Designing a nanobody against a DUF4434 domain-containing protein

The target is a DUF4434 domain-containing protein from Photobacterium angustum.

Target sequence: MATYTTKFTNKQVRRCCLTAFFLILLTSCKQKVDNHDLGVFYQPLNQDRDISLKQWKEFGEEISDIGIKNVVIQWTQYGNEAFGESHGWLAQRMEALQDDNIKLWVGLYSDPNYFREIHTNATEQKVYLTEYFNKLHKSYVQWKTWLRIHSNKVQGLYLPLELSDYDFKTPAQREQLANILKQQIKLYDEPLMISLYLSGQLPQS

Starting nanobody, numbered sequentially along the chain rather than by an antibody scheme: EVQLVESGGGVVQPGGSLRLSCVASRITDGLYLMAWYRQTPGNQRDWLATIPNVGANLYADSVKGRFTVSRDNAKNTVYLQMNSLRPEDTALYYCRDRGYDYWGQGTLVTVSS

Computed backbone of the complex, before any changes:
Amino acid sequence: MATYTTKFTNKQVRRCCLTAFFLILLTSCKQKVDNHDLGVFYQPLNQDRDISLKQWKEFGEEISDIGIKNVVIQWTQYGNEAFGESHGWLAQRMEALQDDNIKLWVGLYSDPNYFREIHTNATEQKVYLTEYFNKLHKSYVQWKTWLRIHSNKVQGLYLPLELSDYDFKTPAQREQLANILKQQIKLYDEPLMISLYLSGQLPQS
Amino acid sequence: EVQLVESGGGVVQPGGSLRLSCVASRITDGLYLMAWYRQTPGNQRDWLATIPNVGANLYADSVKGRFTVSRDNAKNTVYLQMNSLRPEDTALYYCRDRGYDYWGQGTLVTVSS
């Protein structure tokens, strides 16, 4: 059994990269992820407003030609930046990308300070995660009409938080996380995806 | 733009009770993620309670069982019911909108015999 540790660089995360990911789904219903489906993460930045719809459609064609079937929009809100919300430029890009066989995973609110805030004791984690999931749910409510309109092209939602054994070291922290997730997944009608990162620092049992 | 106004502070004997109010004005989306803090002179503001729009209310260990947070969404008001007050509860009490990250001006609570 190989133990796998992955480190991201900030520059690699800021660019649309072709990567193979193992997708982990959290749903209110049982669904399986086909690990043969390739996906790419797109991380919206304010400067991306300058990418024309023509260029964006060309990007969609290029990734489709090489077999990418899923695009994960990593967030639709980053801190206070909402990219015009469900009526703005990002929504238009997502609509343009919904061609043929490409499916979207729509990311919600993301906290720029997540990694600093999550690395703390169990009590502070509980408060922070409670606040984070409330902001995620508000983001979901803001996008709900758009999601319904585009439902045949949207595979699910991405919760832009990264769960790691480095930040959830104790059984109490992991149980607390599990309880919060169990409560939160009931609030969404769509399948949910999260990122899991294993550093190899904790026993697997 | 959003304005938070606390009220209900005052002087109370140990063991007594007070109910603080926080009225939000100029709010367009309603209340959804509100919290109470307190501050003594020379110290940082201490978190006391959070009342989220979805999920259970949260309390700091120092006030759990004695303080209760609640809301009236029709009035855009959050409450902090404080029971079994102790001298160490003497502080300036603030409400905070965690969604928009706004603070109120605070209301003073003094617990002394």

All structures and changes in binding described here are computed predictions, not measurements.

(1) Asp29Val yields a binder predicted to grip the target far less firmly than the reference, which at this point is the starting nanobody. Asp29, in CDR1, lies against the target's Lys138 and forms a salt bridge with it. Valine has no charge to offer the lysine, which probably accounts for the loss. The variant has no reliable bound structure, so its own contacts are unknown.

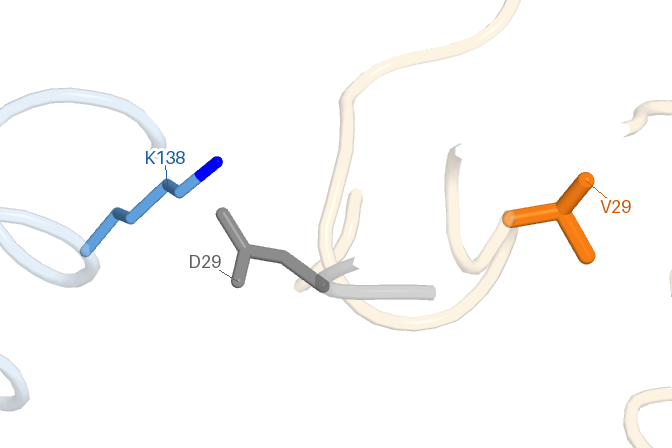
Asp29Val beside Lys138, overlaid on the earlier design's pose, with the old side chain gray, the new one orange and target residues blue. Here and below, any dashes link polar atoms that lie close in one sampled model; only those that persist from model to model count as bonds in the text.

(2) Leu58Thr counts as a heavy loss for predicted binding. Leu58, in CDR2, rests on the target's Val127 and Thr130, and with threonine there the complex cannot be modelled with confidence. A shorter, more polar side chain presumably covers this patch of helix less well.

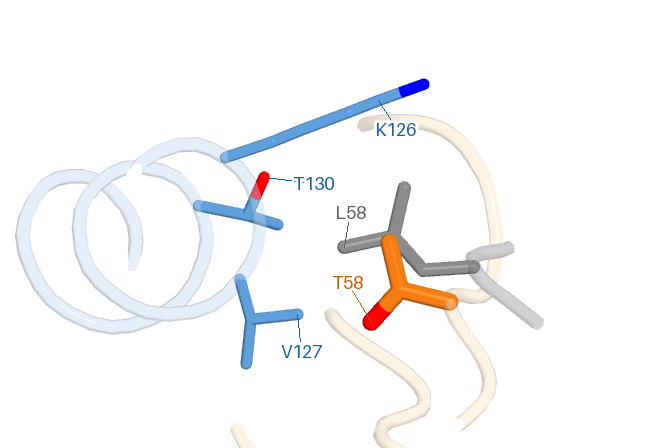
Leu58Thr with target residues Lys126, Val127 and Thr130.

(3) The Thr50Arg variant is expected to associate with the target much less readily than the reference. Thr50, in CDR2, only grazes the target's Val127 and Glu131. Arginine could in principle pair with that glutamate, but no dependable binding mode emerges. There may be too little room for a long, charged side chain.

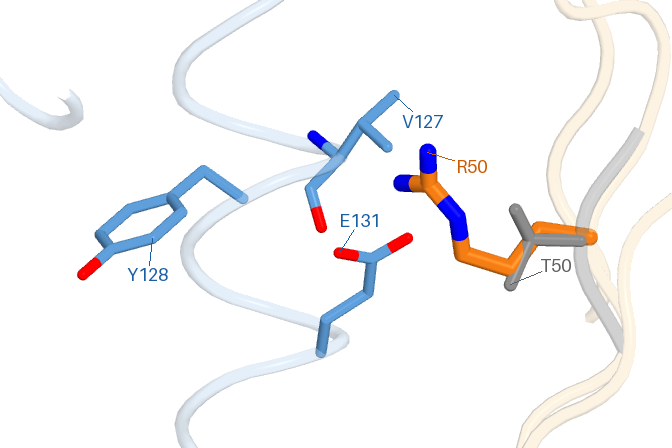
Thr50Arg, overlaid on the earlier design's pose, with target residues Val127, Tyr128 and Glu131.

(4) In the Thr50Lys variant, predicted recognition of the target is far poorer than in the reference. Lysine is slimmer than arginine, yet it too replaces threonine's light contact with Val127 and Glu131 without giving a credible complex. A nearby acid on the target is apparently not enough to make a site suitable for a base, and Thr50 stays.

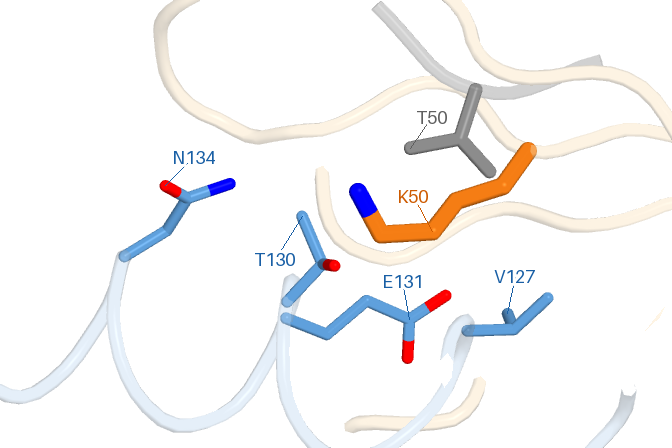
Thr50Lys with target residues Val127, Thr130, Glu131 and Asn134.

(5) Taken alone, Tyr100Glu may well bind the target more tightly than the reference, according to the prediction. Tyr100, in CDR3, hydrogen-bonds to the target's Lys138, whereas the glutamate makes no persistent contact in this variant. Direct contacts therefore do not explain the gain, although a negative charge may suit the neighborhood of the target's Lys135 and Lys138. This variant becomes the reference.

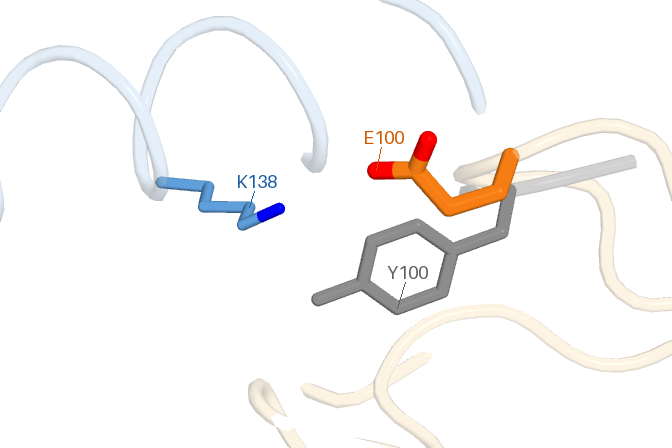
Tyr100Glu with the target's Lys138.

(6) Versus the new reference, Arg98Asp is predicted to bind far worse. Arg98, in CDR3, lies against the target's Glu131 and forms a salt bridge with it, while also making a backbone hydrogen bond to the target's Lys135. The variant's placement on the target is uncertain, but aspartate would replace attraction to Glu131 with repulsion.

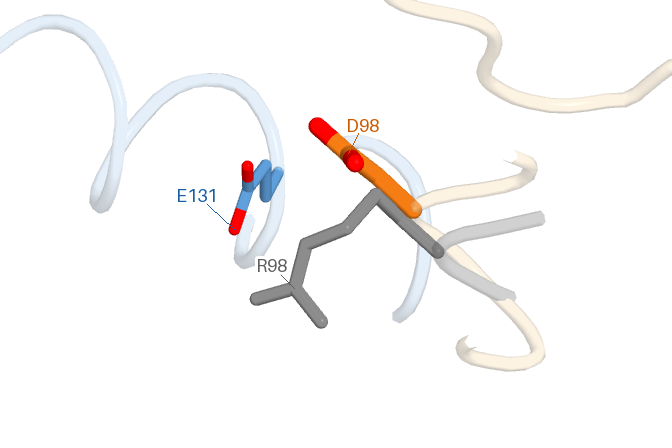
Arg98Asp with the target's Glu131.

(7) Val54Thr yields a binder with a much weaker predicted grip than the reference. Val54, in CDR2, makes a backbone hydrogen bond to the target's Asn134 and touches its Leu187. Threonine has nearly the same shape but exchanges a methyl group for a hydroxyl, and no trustworthy complex results. The likely difficulty is a polar group facing a hydrophobic leucine.

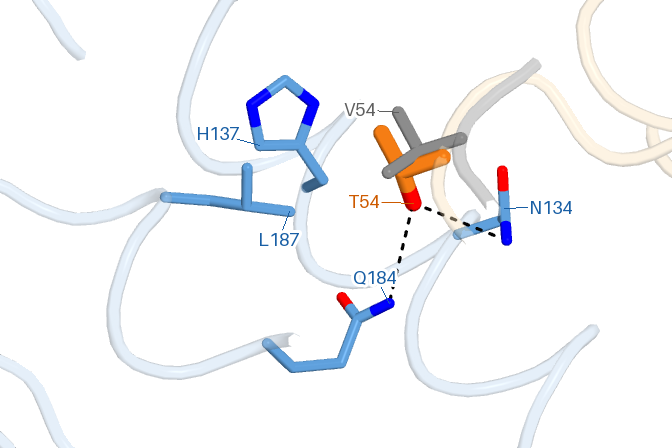
Val54Thr with target residues Asn134, His137, Gln184 and Leu187.

(8) Arg98Glu amounts to a large setback for predicted binding. Glutamate reaches farther than aspartate, but it likewise gives up the salt bridge to the target's Glu131 and leaves the bound structure unresolved. The similar results for both acids point to charge as the problem.

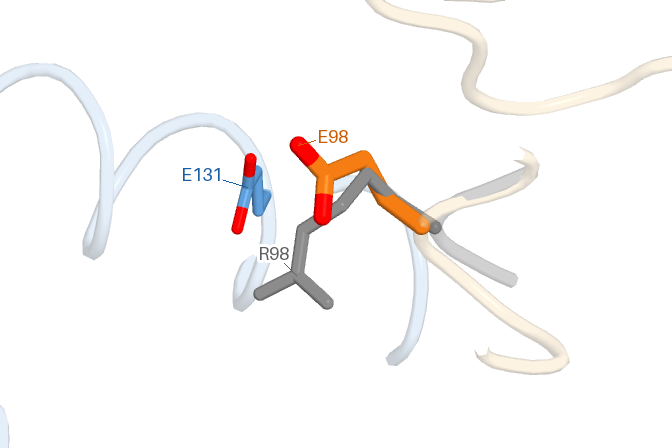
Arg98Glu, overlaid on the earlier design's pose, with the target's Glu131.

(9) The Val54Ile variant is expected to associate more readily than the reference. Isoleucine keeps the backbone hydrogen bond to the target's Asn134 and the contact with Leu187, and it also leans on His137, which valine touches in the starting design but not in the reference. The extra carbon plausibly fills the site better while keeping it nonpolar. Ile54 joins Glu100 in the new reference.

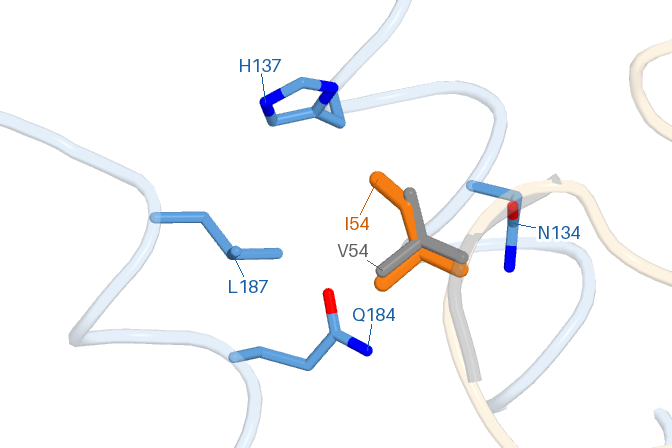
Val54Ile with target residues Asn134, His137, Gln184 and Leu187.

(10) In the Leu58Ala variant, modelled recognition falls far below that of the reference. The leucine now spans the target's Lys126, Val127 and Thr130, and trimming it to a methyl group leaves no convincing complex. Since alanine adds no polar group, this result and Leu58Thr together suggest that the position needs hydrophobic bulk.

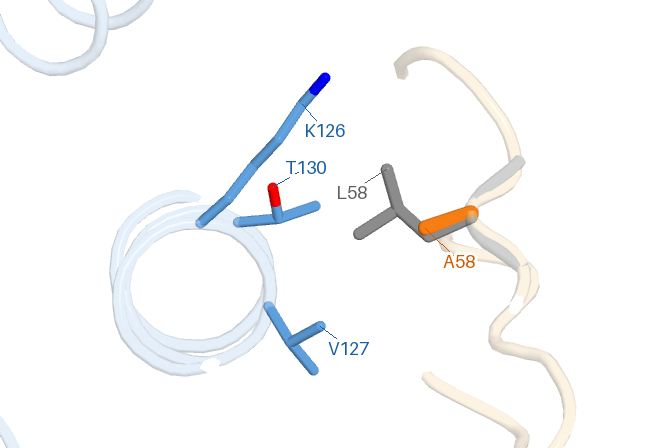
Leu58Ala, overlaid on the earlier design's pose, with target residues Lys126, Val127 and Thr130.

(11) On its own, Gly55Leu is likely to bind more tightly than the reference, by the computed comparison. Gly55, in CDR2, has no side chain and no lasting contact with the target. Leucine reaches the target's Thr130, Ile180 and Gln183, and the binder's neighboring Ile54 now also nestles against the target's Asn134. The gain probably comes from burying nonpolar surface that glycine leaves uncovered. The reference now carries Leu55, Ile54 and Glu100.

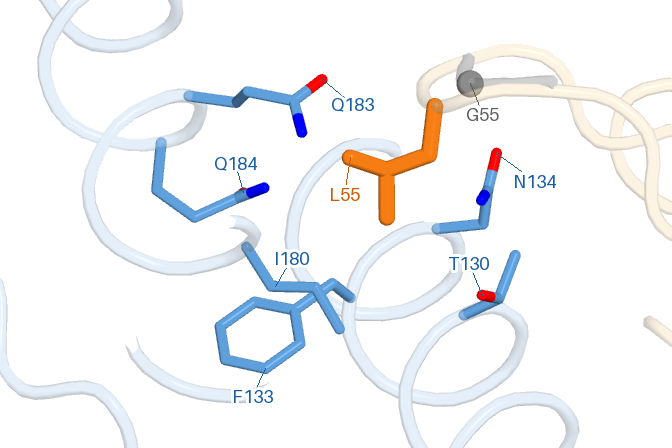
Gly55Leu with target residues Thr130, Phe133, Asn134, Ile180, Gln183 and Gln184.

(12) Against this reference, the reversion Ile54Val is predicted to bind far worse. Valine retains the backbone hydrogen bond to the target's Asn134 and still touches Asn134, His137 and Leu187, so the contacts do not account for the size of the drop. A looser fit against the same partners is possible, and the direction agrees with the earlier preference for isoleucine.

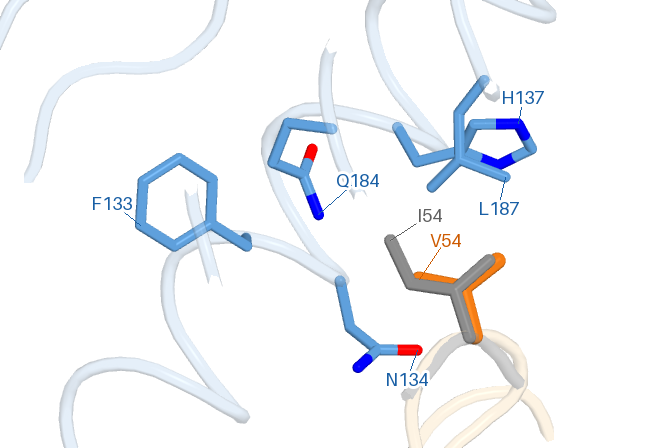
Ile54Val with target residues Phe133, Asn134, His137, Gln184 and Leu187.

(13) Gly99Ile yields a binder expected to hold the target about as firmly as the reference. Gly99, in CDR3, just brushes the target's Lys135. Isoleucine lies against Lys138 instead, while the binder's Tyr32 in CDR1 loses its contact with Lys135. The gain and loss may cancel, and the mutation is not carried forward.

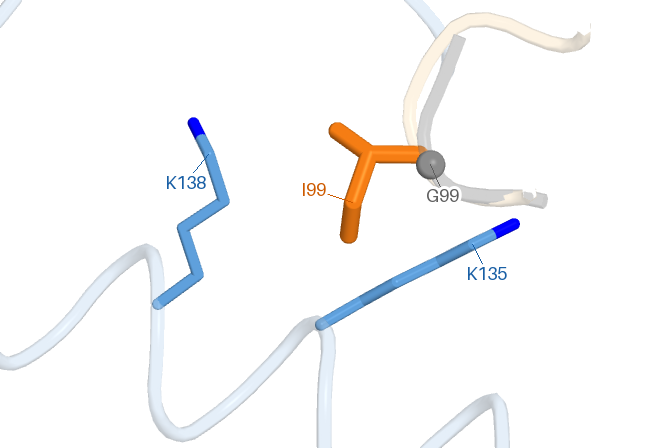
Gly99Ile with target residues Lys135 and Lys138.

(14) Arg98Met rates as a loss for predicted binding, though a milder one than either acid at this position. Methionine still lies against the target's Glu131, but the salt bridge and the backbone hydrogen bond to Lys135 are gone. The series suggests that a long neutral side chain preserves the packing, while the positive charge adds an attraction that packing cannot replace.

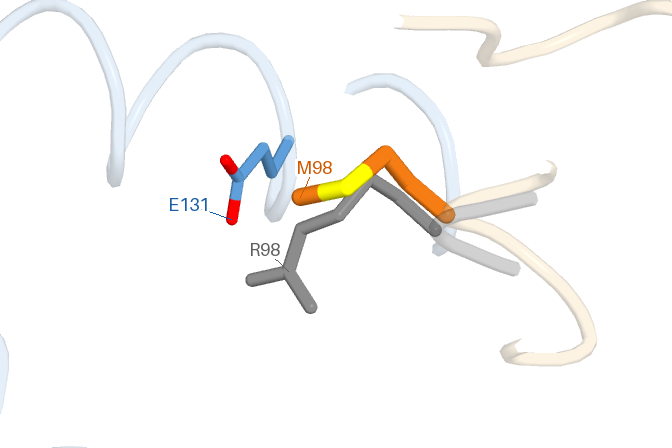
Arg98Met with the target's Glu131.

(15) The Asn53Tyr variant is computed to associate less readily than the reference. Position 53, in CDR2, keeps its backbone hydrogen bond to the target's Asn134, and the new ring meets His137. Elsewhere, the binder's Tyr32 gains a hydrogen bond to His137 but loses contact with Lys135, and its Ile54 reaches the target's Phe133. These contacts do not readily explain the decline, although the bulky ring may push its neighbors into a less favorable arrangement. Asn53 is retained.

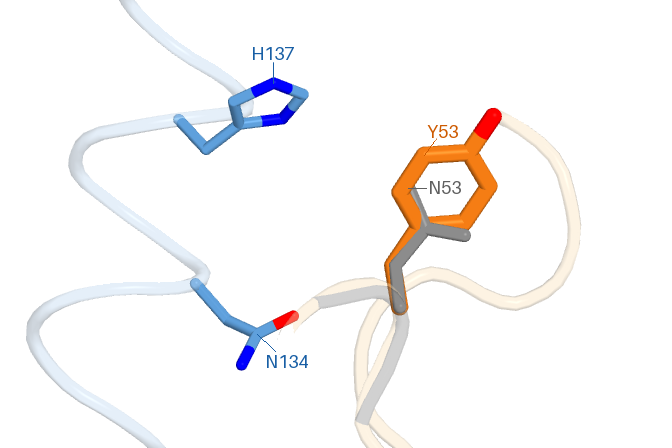
Asn53Tyr with target residues Asn134 and His137.

(16) In the Leu55His variant, predicted recognition is much poorer than in the reference. Leucine fits against the target's Thr130, Ile180 and Gln183, whereas histidine gives no well-defined complex. A flat, polar ring is probably a poor match for the surface around Ile180, so the benefit of replacing glycine seems to depend on more than added size.

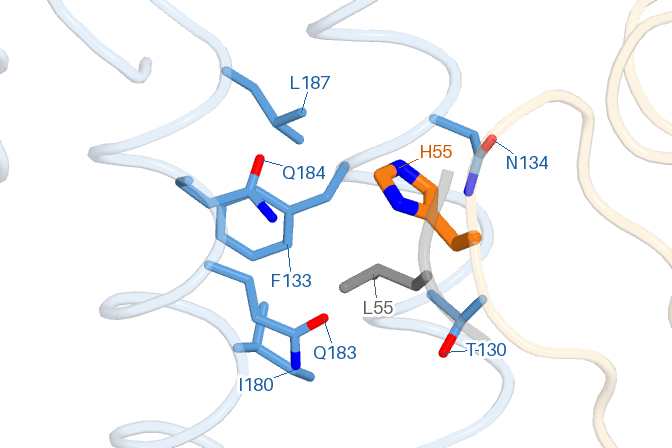
Leu55His, overlaid on the earlier design's pose, with target residues including Thr130, Ile180 and Gln183.

The best design overall combines Val54Ile, Gly55Leu and Tyr100Glu. It is predicted to bind far better than the starting nanobody, and its interface is modelled with moderate confidence. In this complex Glu100 forms a salt bridge with the target's Lys138, a contact not seen consistently when the mutation is first introduced.

Final sequence: EVQLVESGGGVVQPGGSLRLSCVASRITDGLYLMAWYRQTPGNQRDWLATIPNILANLYADSVKGRFTVSRDNAKNTVYLQMNSLRPEDTALYYCRDRGEDYWGQGTLVTVSS

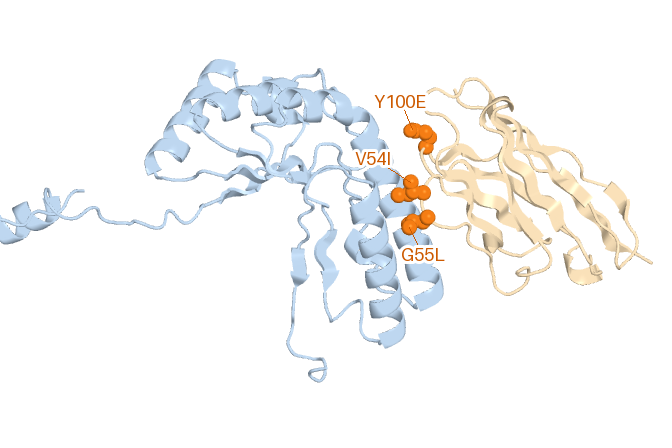
The whole final complex, with the target pale blue, the binder pale orange and the side chains that differ from the start shown as orange spheres.

For this helical face of the target, the predictions favor sizable aliphatic side chains in the binder's CDR2: Ile54 against His137 and Leu187, Leu55 against Thr130, Ile180 and Gln183, and Leu58 across Lys126, Val127 and Thr130. Backbone hydrogen bonds from binder positions 53 and 54 hold this loop to the target's Asn134. The binder's Tyr32, Leu33, Trp47 and Pro52 supply further packing, although no variant tests them.

The predictions also favor charges matched to individual target residues, with the binder's Asp29 and Glu100 near Lys138 and its Arg98 opposite Glu131. Added bulk at binder position 99 brings no clear benefit. The changes they disfavor are valine at 29, a long basic side chain at 50, tyrosine at 53, smaller or polar residues at 54 and 58, histidine at 55, and loss or especially reversal of the positive charge at 98.